How does a small protein grip a surface where greasy side chains sit beside charged ones and loops leave their backbone exposed? It has to cover the hydrocarbon while giving each polar group it buries a partner in place of water. That was the problem posed by this site on the cellulose synthase regulatory subunit from Azospirillum.

Here is the target sequence: MTGFPRFLRLSVLAAALLTAGCAGWVRDNLSQSSTPWRRVQADALPVTLPPGGSFPIVAARTRSTGQVYRSYIAVLGNPTVLPGENRLSIDVQTLPDSLMGALVQPPRIFPVPLYTTETLTRTLAAEFPDMTAKVADAARRNRYGDYDFAVAHDEQNSCVLAWQLITDHTRTLPTRIEAVRLEYRVCGTTRDPKALLRPFDSLVLTLPETVLETDDLDRM

And here is the starting design, a 64-residue minibinder: GSYMELGGRAVPLENVALFEKAYQKARNNPKKERLAYLLVKLVRDGVSEEEWEEIMRESKEVVR

Modelled complex:
């Protein structure tokens, strides 16, 4: 019994994808370079935060990575003397520009779960130096589903890091948006970390219904 | 050969060509957002028989 035809069929398909024009497309999309962060007006952010919050948006930035990935940062006011930005990070993955692109592009640009124990530990130490951080035992919810968070504090301040991967676009995202990663880091002078999470509990994504226009945003 | 494996399903190349054309029309049409989603799902994850029938029907309609 020779398995040569079946083995050759699979090998030829893989080789054709790698050696024809697909190899160039794969290199362009897999080696994705990011544009520099560029300042934008707050109304360019794809999010609305609840009014009257303790953390006003004081700056906004965006960048693109490849053709299907765009990042935004809302910089929030920091009432503490602690280092680091208060911020909401929004990373948006759109549908690929072709089905052949979907075949060769990684099926998930964002890791699932977003953190391993090791990477979360390093992130918390970097975000909240000289503090004791604790990951919450139970998730919280917002309009987009469950999210995880950690709390840190010192004698005078509380901090939170919240993170969420949104992939259920049948109910909450435009269909052209394949996934959204949110990350929310704030420190404040309150002793109530739940108060720090209220903007994240109530945020509303204002993602456009049309395909994101990478060139227009990158040129602003 | 004459077919491509997408999501664990052997798809004839003529259907792959149809699907790519349908995808290009659907990805920028708000009324065809579900078709664009299903086509990406076919390629990445595979689809149920019910979803396959919907893909075939809707792809032919959009390309018509």
């Amino acid at each position: 019994m020779t398995g040569f035809p079946r083995f050759l069929r699979l090998s030829v398909l893989a080789a054709a994808l790698l050696t024809a024009g697909c190899a160039g497309w794969v290199r362009d999309n897999l080696s994705q370079s990011s544009t520099p962060w560029r300042r934008v007006q707050a109304d360019a952010l794809p999010v609305t935060l609840p009014p009257g919050g303790s953390f006003p948006i004081v700056a906004a930035r965006t960048r693109s990575t490849g053709q299907v990935y765009r990042s935004y940062i809302a910089v929030l006011g920091n009432p503490t003397v602690l280092p680091g930005e208060n911020r909401l990070s929004i990373d948006v993955q759109t549908l690929p520009d072709s089905l052949m692109g979907a075949l060769v592009q990684p099926p998930r640009i964002f890791p699932v779960p977003l953190y391993t124990t090791e990477t979360l530990t390093r992130t918390l130490a970097a975000e909240f130096p000289d503090m004791t951080a604790k990951v919450a035992d139970a998730a919280r919810r917002n309009r987009y589903g469950d999210y995880d968070f950690a709390v840190a504090h010192d004698e005078q301040n509380s901090c939170v890091l919240a993170w969420q991967l949104i992939t259920d676009h049948t109910r909450t995202l435009p269909t052209r948006i394949e996934a959204v990663r949110l990350e929310y880091r704030v420190c404040g002078t309150t002793r109530d970390p739940k108060a720090l999470l209220r903007p994240f509990d109530s945020l509303v994504l204002t993602l456009p219904e049309t395909v994101l226009e990478t060139d227009d945003l990158d040129r602003m | 050969g004459s077919y491509m494996e997408l999501g664990g399903r052997a798809v004839p190349l003529e259907n792959v060509a149809l699907f790519e054309k349908a995808y290009q029309k659907a990805r920028n049409n708000p009324k065809k957002e579900r078709l664009a989603y299903l086509l990406v799902k076919l390629v990445r994850d595979g689809v149920s028989e019910e979803e396959w029938e919907e893909i075939m029907r809707e792809s032919k309609e959009v390309v018509r």

Every structure and binding effect here was computed, and none was measured.

At the start, the binder's first helix laid E20, Y23, Q24 and R27 along the target's stretch from P96 to M100. Its second helix placed L39, V40 and V43 against hydrophobic side chains, E33 by the target's T175, and R44 by the target's E178. A script chose the mutations, and each round was built on, and compared with, the best design so far, which I'll call the parent.

Round 1 made V16I and F19I in the first helix, and the pair was predicted to be harmless. Position 16 eased away from the target's M100, while position 19 settled against its L99. Elsewhere, the binder's R27 stopped resting on the target's D97. These small trades may have cancelled out.

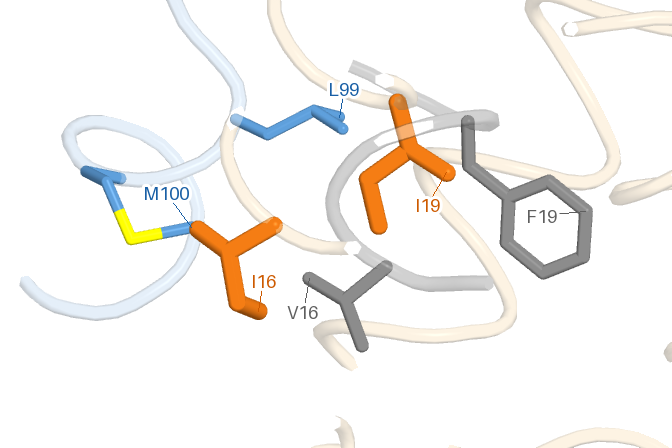
V16I and F19I are shown beside the target's L99 and M100, with old side chains gray, new ones orange and target residues blue. In every panel, a dashed line is a polar contact in that particular model; the text counts only contacts that most of the models share.

Round 2 combined G1M with R27V and left predicted binding about the same. Position 1 had no lasting contact either way. Valine at 27 gave up arginine's contact with the target's D97 and a backbone hydrogen bond to R176, leaning instead against L95 and R176.

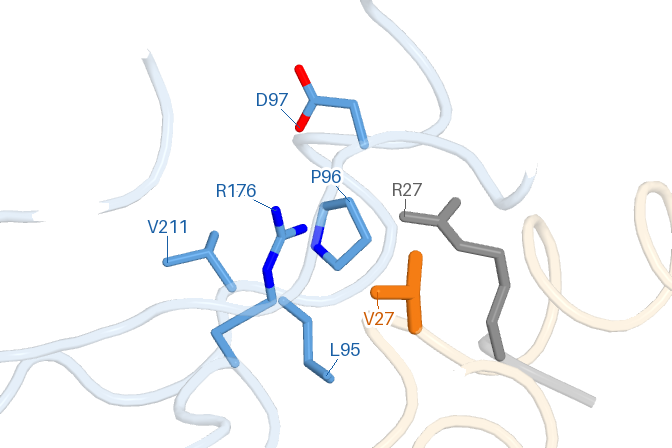
R27V is shown with the target's L95, D97 and R176.

In round 3, R34I and Y37L, both in the second helix, were expected to make little difference. Position 34 stayed off the target. Leucine at 37 nestled against the target's H169, which tyrosine had only grazed, but the starting design remained the parent.

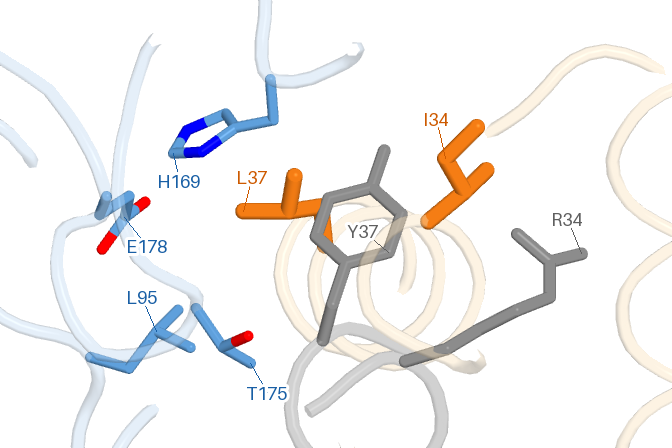
Y37L and R34I appear with the target's H169, T175 and E178.

Round 4 paired F19M with E20Y, and the variant was predicted to bind more weakly. It could not be placed reliably on the target, so we have only the old contacts to reason from. The binder's E20 had hydrogen-bonded to the backbone of the target's L99 and M100. A carboxylate suits the exposed amides at the start of a helix, and tyrosine would probably serve them poorly, though F19M may share the blame.

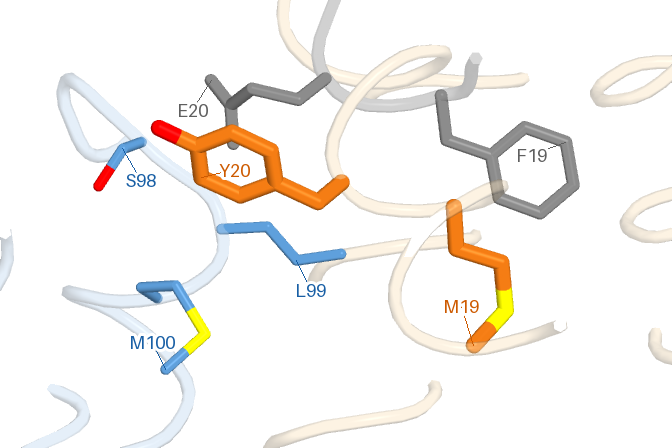
E20Y and F19M are shown with the target's S98, L99 and M100.

Round 5 took R27V alone, which was predicted to be harmless. Valine again exchanged the D97 contact and the backbone hydrogen bond for packing against the target's L95 and R176. Apparently the two arrangements were worth about the same, and the parent kept its arginine.

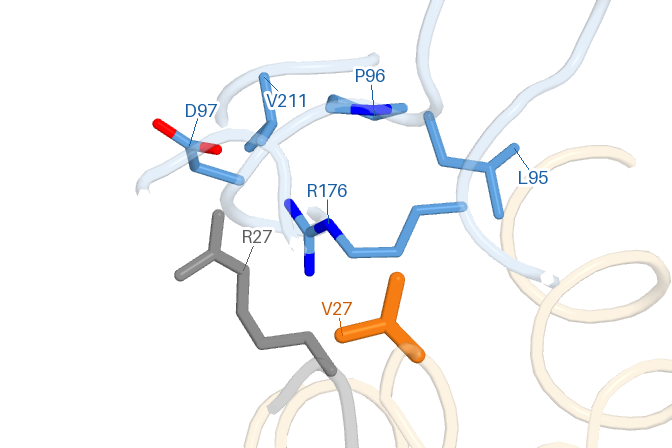
R27V appears among the target's L95, P96, D97 and R176.

Round 6 brought A10E and Y37L, which together were expected to help. Leucine again lay against the target's H169, while position 10, on the second strand, made no persistent contact. The binder's R44 lost its packing against the target's P107. Since the same leucine had brought no gain alongside R34I, the contacts don't explain this result. Both mutations entered the new parent.

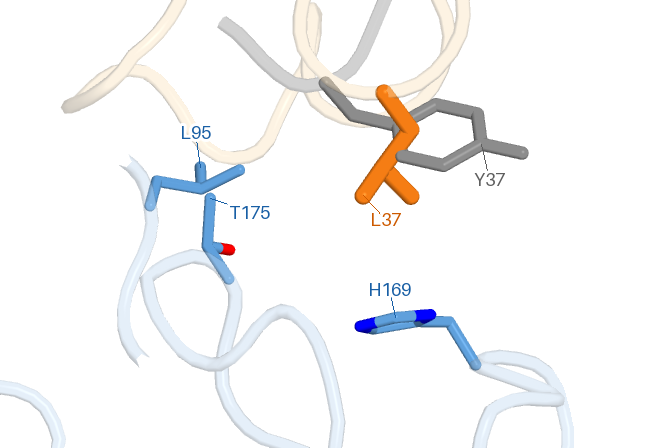
Y37L is shown with the target's L95, H169 and T175.

Round 7 introduced E20N and N28H, a combination predicted to be harmful. Asparagine at 20, shorter and uncharged, lost the hydrogen bonds to the target's L99 and M100. In the loop after the binder's first helix, histidine merely brushed the target's R176, to which N28 had hydrogen-bonded. Either loss could have mattered.

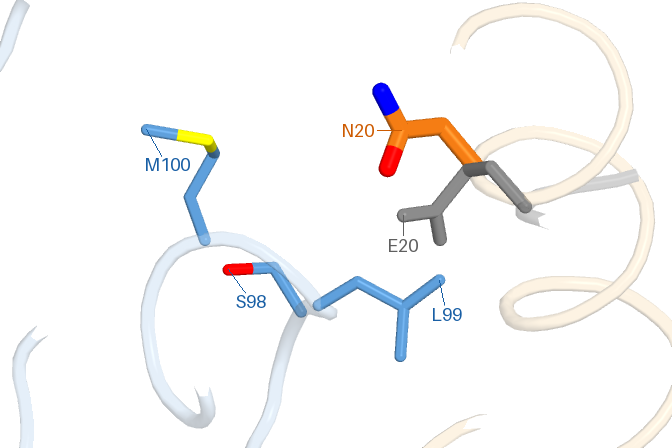
E20N is shown beside the target's S98, L99 and M100.

With E20S and L39V, round 8 was expected to hurt binding. Both new residues still touched the target's L99, but serine made none of glutamate's hydrogen bonds to the backbone, and the binder's Y23 and L37 lost some packing. Tyrosine, asparagine and serine at 20 had all appeared in poorer variants, suggesting a need for glutamate's reach and charge, although none was tested alone.

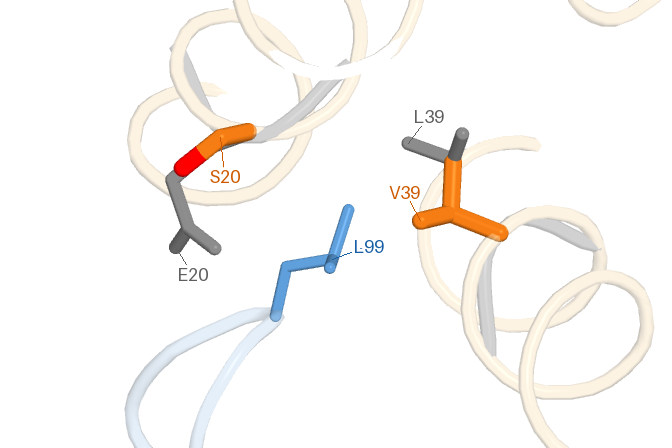
E20S and L39V appear by the target's L99, with the old binder laid onto the new pose.

Round 9 paired R27K with E33R, and the variant was predicted to bind more tightly. Lysine at 27 gave up a salt bridge with the target's D97, but hydrogen-bonded to its backbone and lay against R176. At 33, where glutamate had simply rested on the target's T175, arginine bonded to the backbone of P174, T175 and I177. Backbone carbonyls need hydrogen-bond donors, which arginine offers and glutamate lacks, so that was a plausible contribution. The binder's D45 also gained a salt bridge with the target's R108. Both mutations were carried forward, with the credit shared.

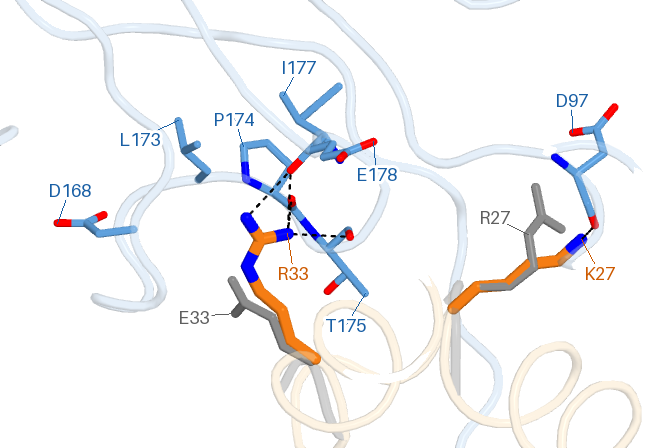
E33R and R27K appear with the target's D97, P174, T175 and I177, the old binder laid onto the new pose.

Round 10 put N28F and N29Y into the loop between the binder's helices, and this was predicted to be harmful. Phenylalanine touched the target's R176 but could not replace asparagine's hydrogen bond, and the binder's K27 lost its packing there. Tyrosine at 29 only skimmed the target's T175, as asparagine had. The added rings seemed a poor exchange for a polar contact.

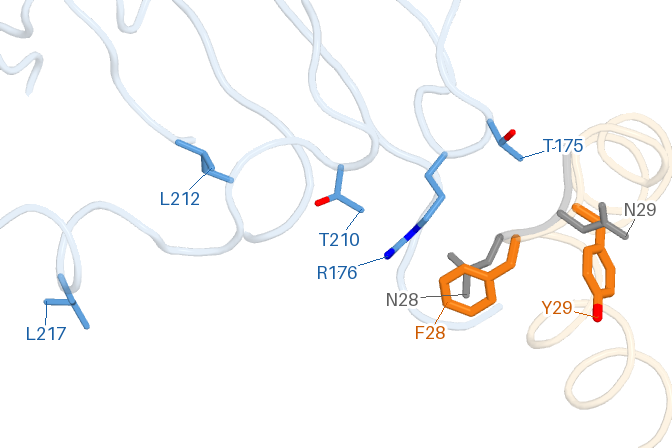
N28F and N29Y are shown with the target's T175 and R176.

In round 11, the variant carrying Y23Q and R33E was predicted to bind far more weakly. No trustworthy complex emerged. In the parent, Y23 had covered the target's P96, S98 and L99 and hydrogen-bonded to the P96 backbone, while R33 had held the target's loop around T175. Presumably the binder lost both footholds at once.

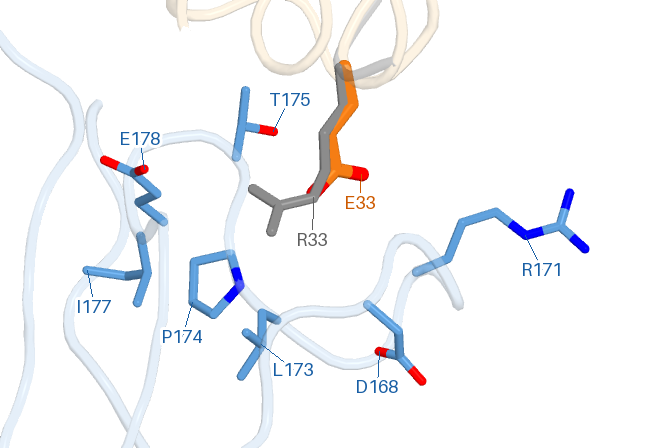
R33E appears with the target's D168, P174, T175 and I177, the variant laid onto the parent's pose.

Round 12 made E10L and R33S, which were expected to hurt. Position 10 remained out of contact. Serine at 33 scarcely reached the target's T175, and the hydrogen bonds to that loop disappeared, as did the packing of the binder's K27 against the target's R176. That made the short side chain at 33 the likelier cause.

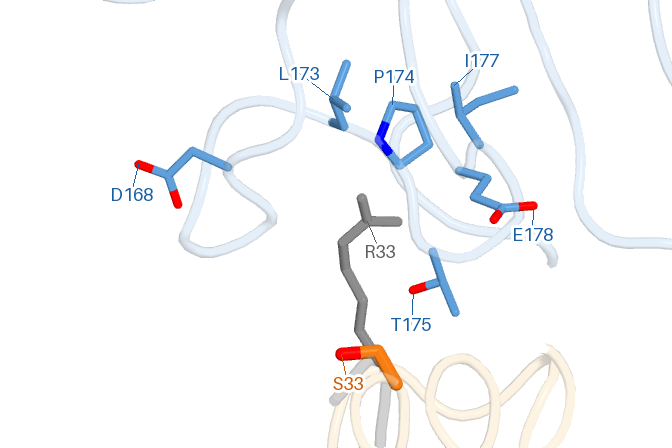
R33S is shown with the target's P174, T175 and I177.

Round 13 combined E10D with Y23N, and predicted binding became much weaker. Again position 10 had no stable partner. Asparagine at 23 kept contact with the target's L99 but let go of P96 and S98, and the binder's E20 lost its hydrogen bond to the target's M100. I would infer that the tyrosine both filled this space and steadied its neighbor.

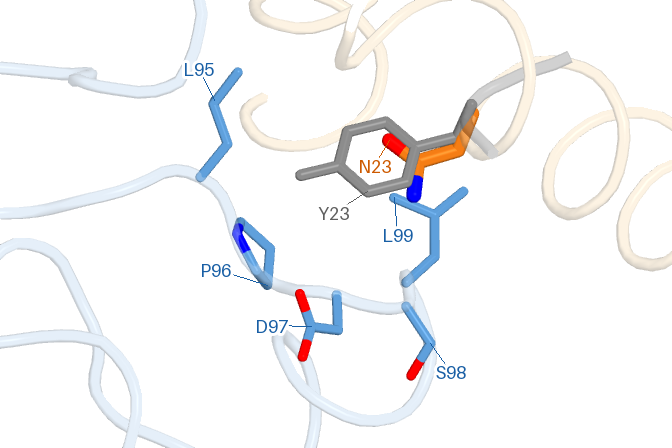
Y23N is shown along the target's L95 to L99.

Round 14 was a single mutation, P30V, predicted to be harmless. Proline in this loop had just grazed the target's T175, and valine did little more, brushing R171 as well. The binder's R33 lost its bond to the target's P174 without evident net cost. The parent stayed as it was.

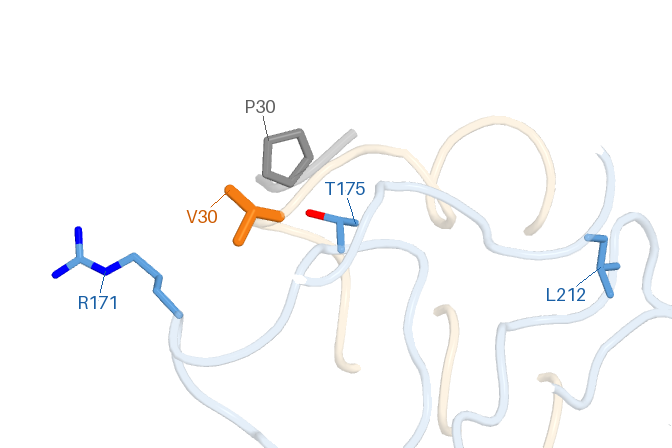
P30V appears with the target's R171, T175 and L212.

Round 15 brought R33N and R44M, together expected to hurt greatly. Asparagine at 33 touched the target's T175 without bonding to the backbone. Methionine at 44 replaced a salt bridge to the target's E178 with packing against P106 and P107. The binder shifted, and its D45 lost the bridge to the target's R108. Removing polar anchors from separate parts of the second helix may have let it slip.

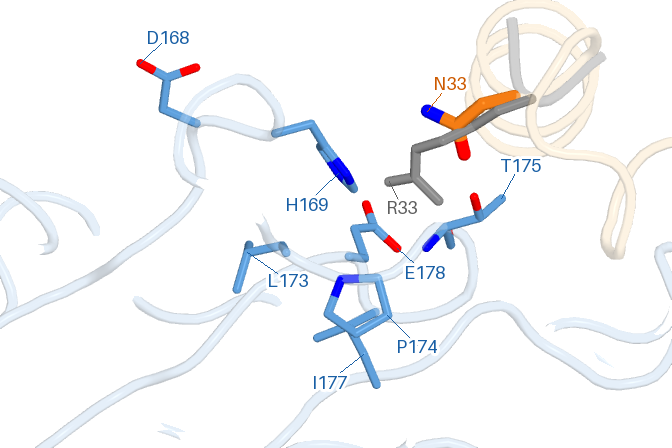
R33N is shown with the target's P174, T175, I177 and E178.

Round 16 made R33K alone, and the variant was predicted to bind more tightly. Lysine kept the hydrogen bonds to the backbone of the target's P174 and I177, packed against T175 instead of bonding to it, and added packing and a salt bridge with D168. Its compact charged tip seemed able to serve the carbonyls and the carboxylate together. Here the credit belonged to one mutation, and K33 entered the parent.

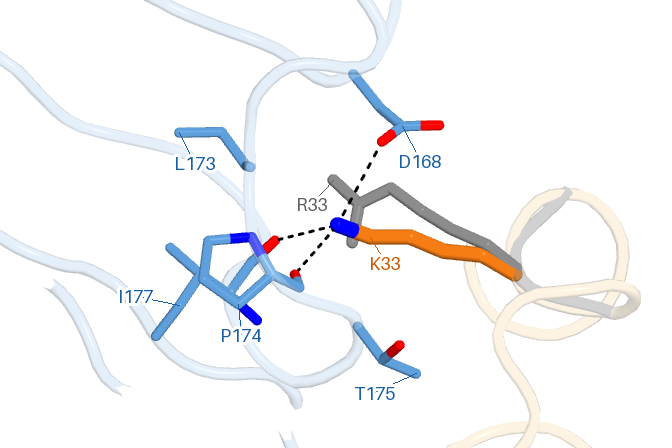
R33K appears with the target's D168, P174, T175 and I177, the old binder laid onto the new pose.

Round 17 paired Y23M with K27R, which was predicted to be harmful. Methionine still lay against the target's P96 and S98, but lost L99 and the hydrogen bond to P96. Arginine at 27 bonded to that backbone instead and formed a salt bridge with the target's D97, though it no longer packed against R176. Those gains apparently fell short, and either mutation could have contributed.

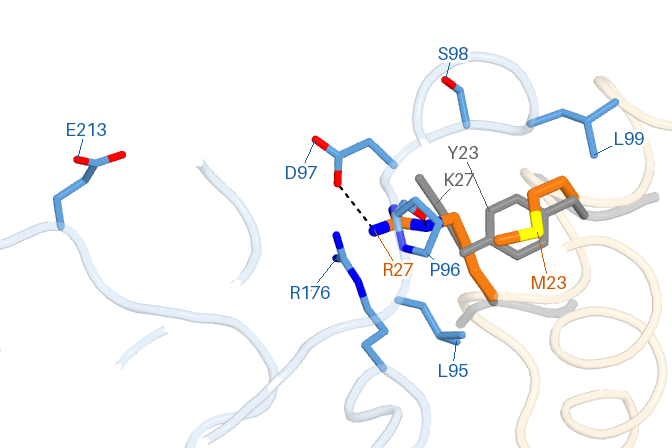
K27R and Y23M are shown with the target's P96, D97, L99 and R176.

The best design was therefore the one from round 16. It differed from the start by A10E, R27K, E33K and Y37L, and was predicted to bind far more tightly, with a confidently modelled interface.

Here is its sequence: GSYMELGGREVPLENVALFEKAYQKAKNNPKKKRLALLLVKLVRDGVSEEEWEEIMRESKEVVR

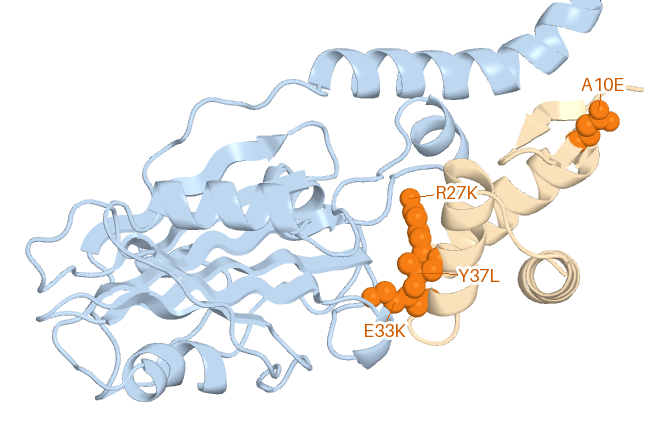
The final complex is shown with the target pale blue, the binder pale orange and the side chains that differ from the start as orange spheres.

So what did this target want? The predictions favored a hydrophobic center, with the binder's M4, L6, L39, V40 and V43 covering the target's P96, L99, M100, A102 and L103. Around it they favored side chains that satisfied exposed backbone: glutamate at 20 for the target's L99 and M100, tyrosine at 23 for P96, and a long, positive donor at 33 for the loop around T175, preferably lysine, which also reached D168.

The favored design also held the target's R176 with N28, its E178 with R44 and its R108 with D45, and set L37 against the target's D168 and E178. Position 27 was more forgiving, as was 30. Most mutations came in pairs, so the warnings are inferences, but the predictions argued against replacing the binder's E20 or Y23, putting a short or acidic residue at 33, or trading the polar bonds at 28 and 44 for hydrophobic bulk.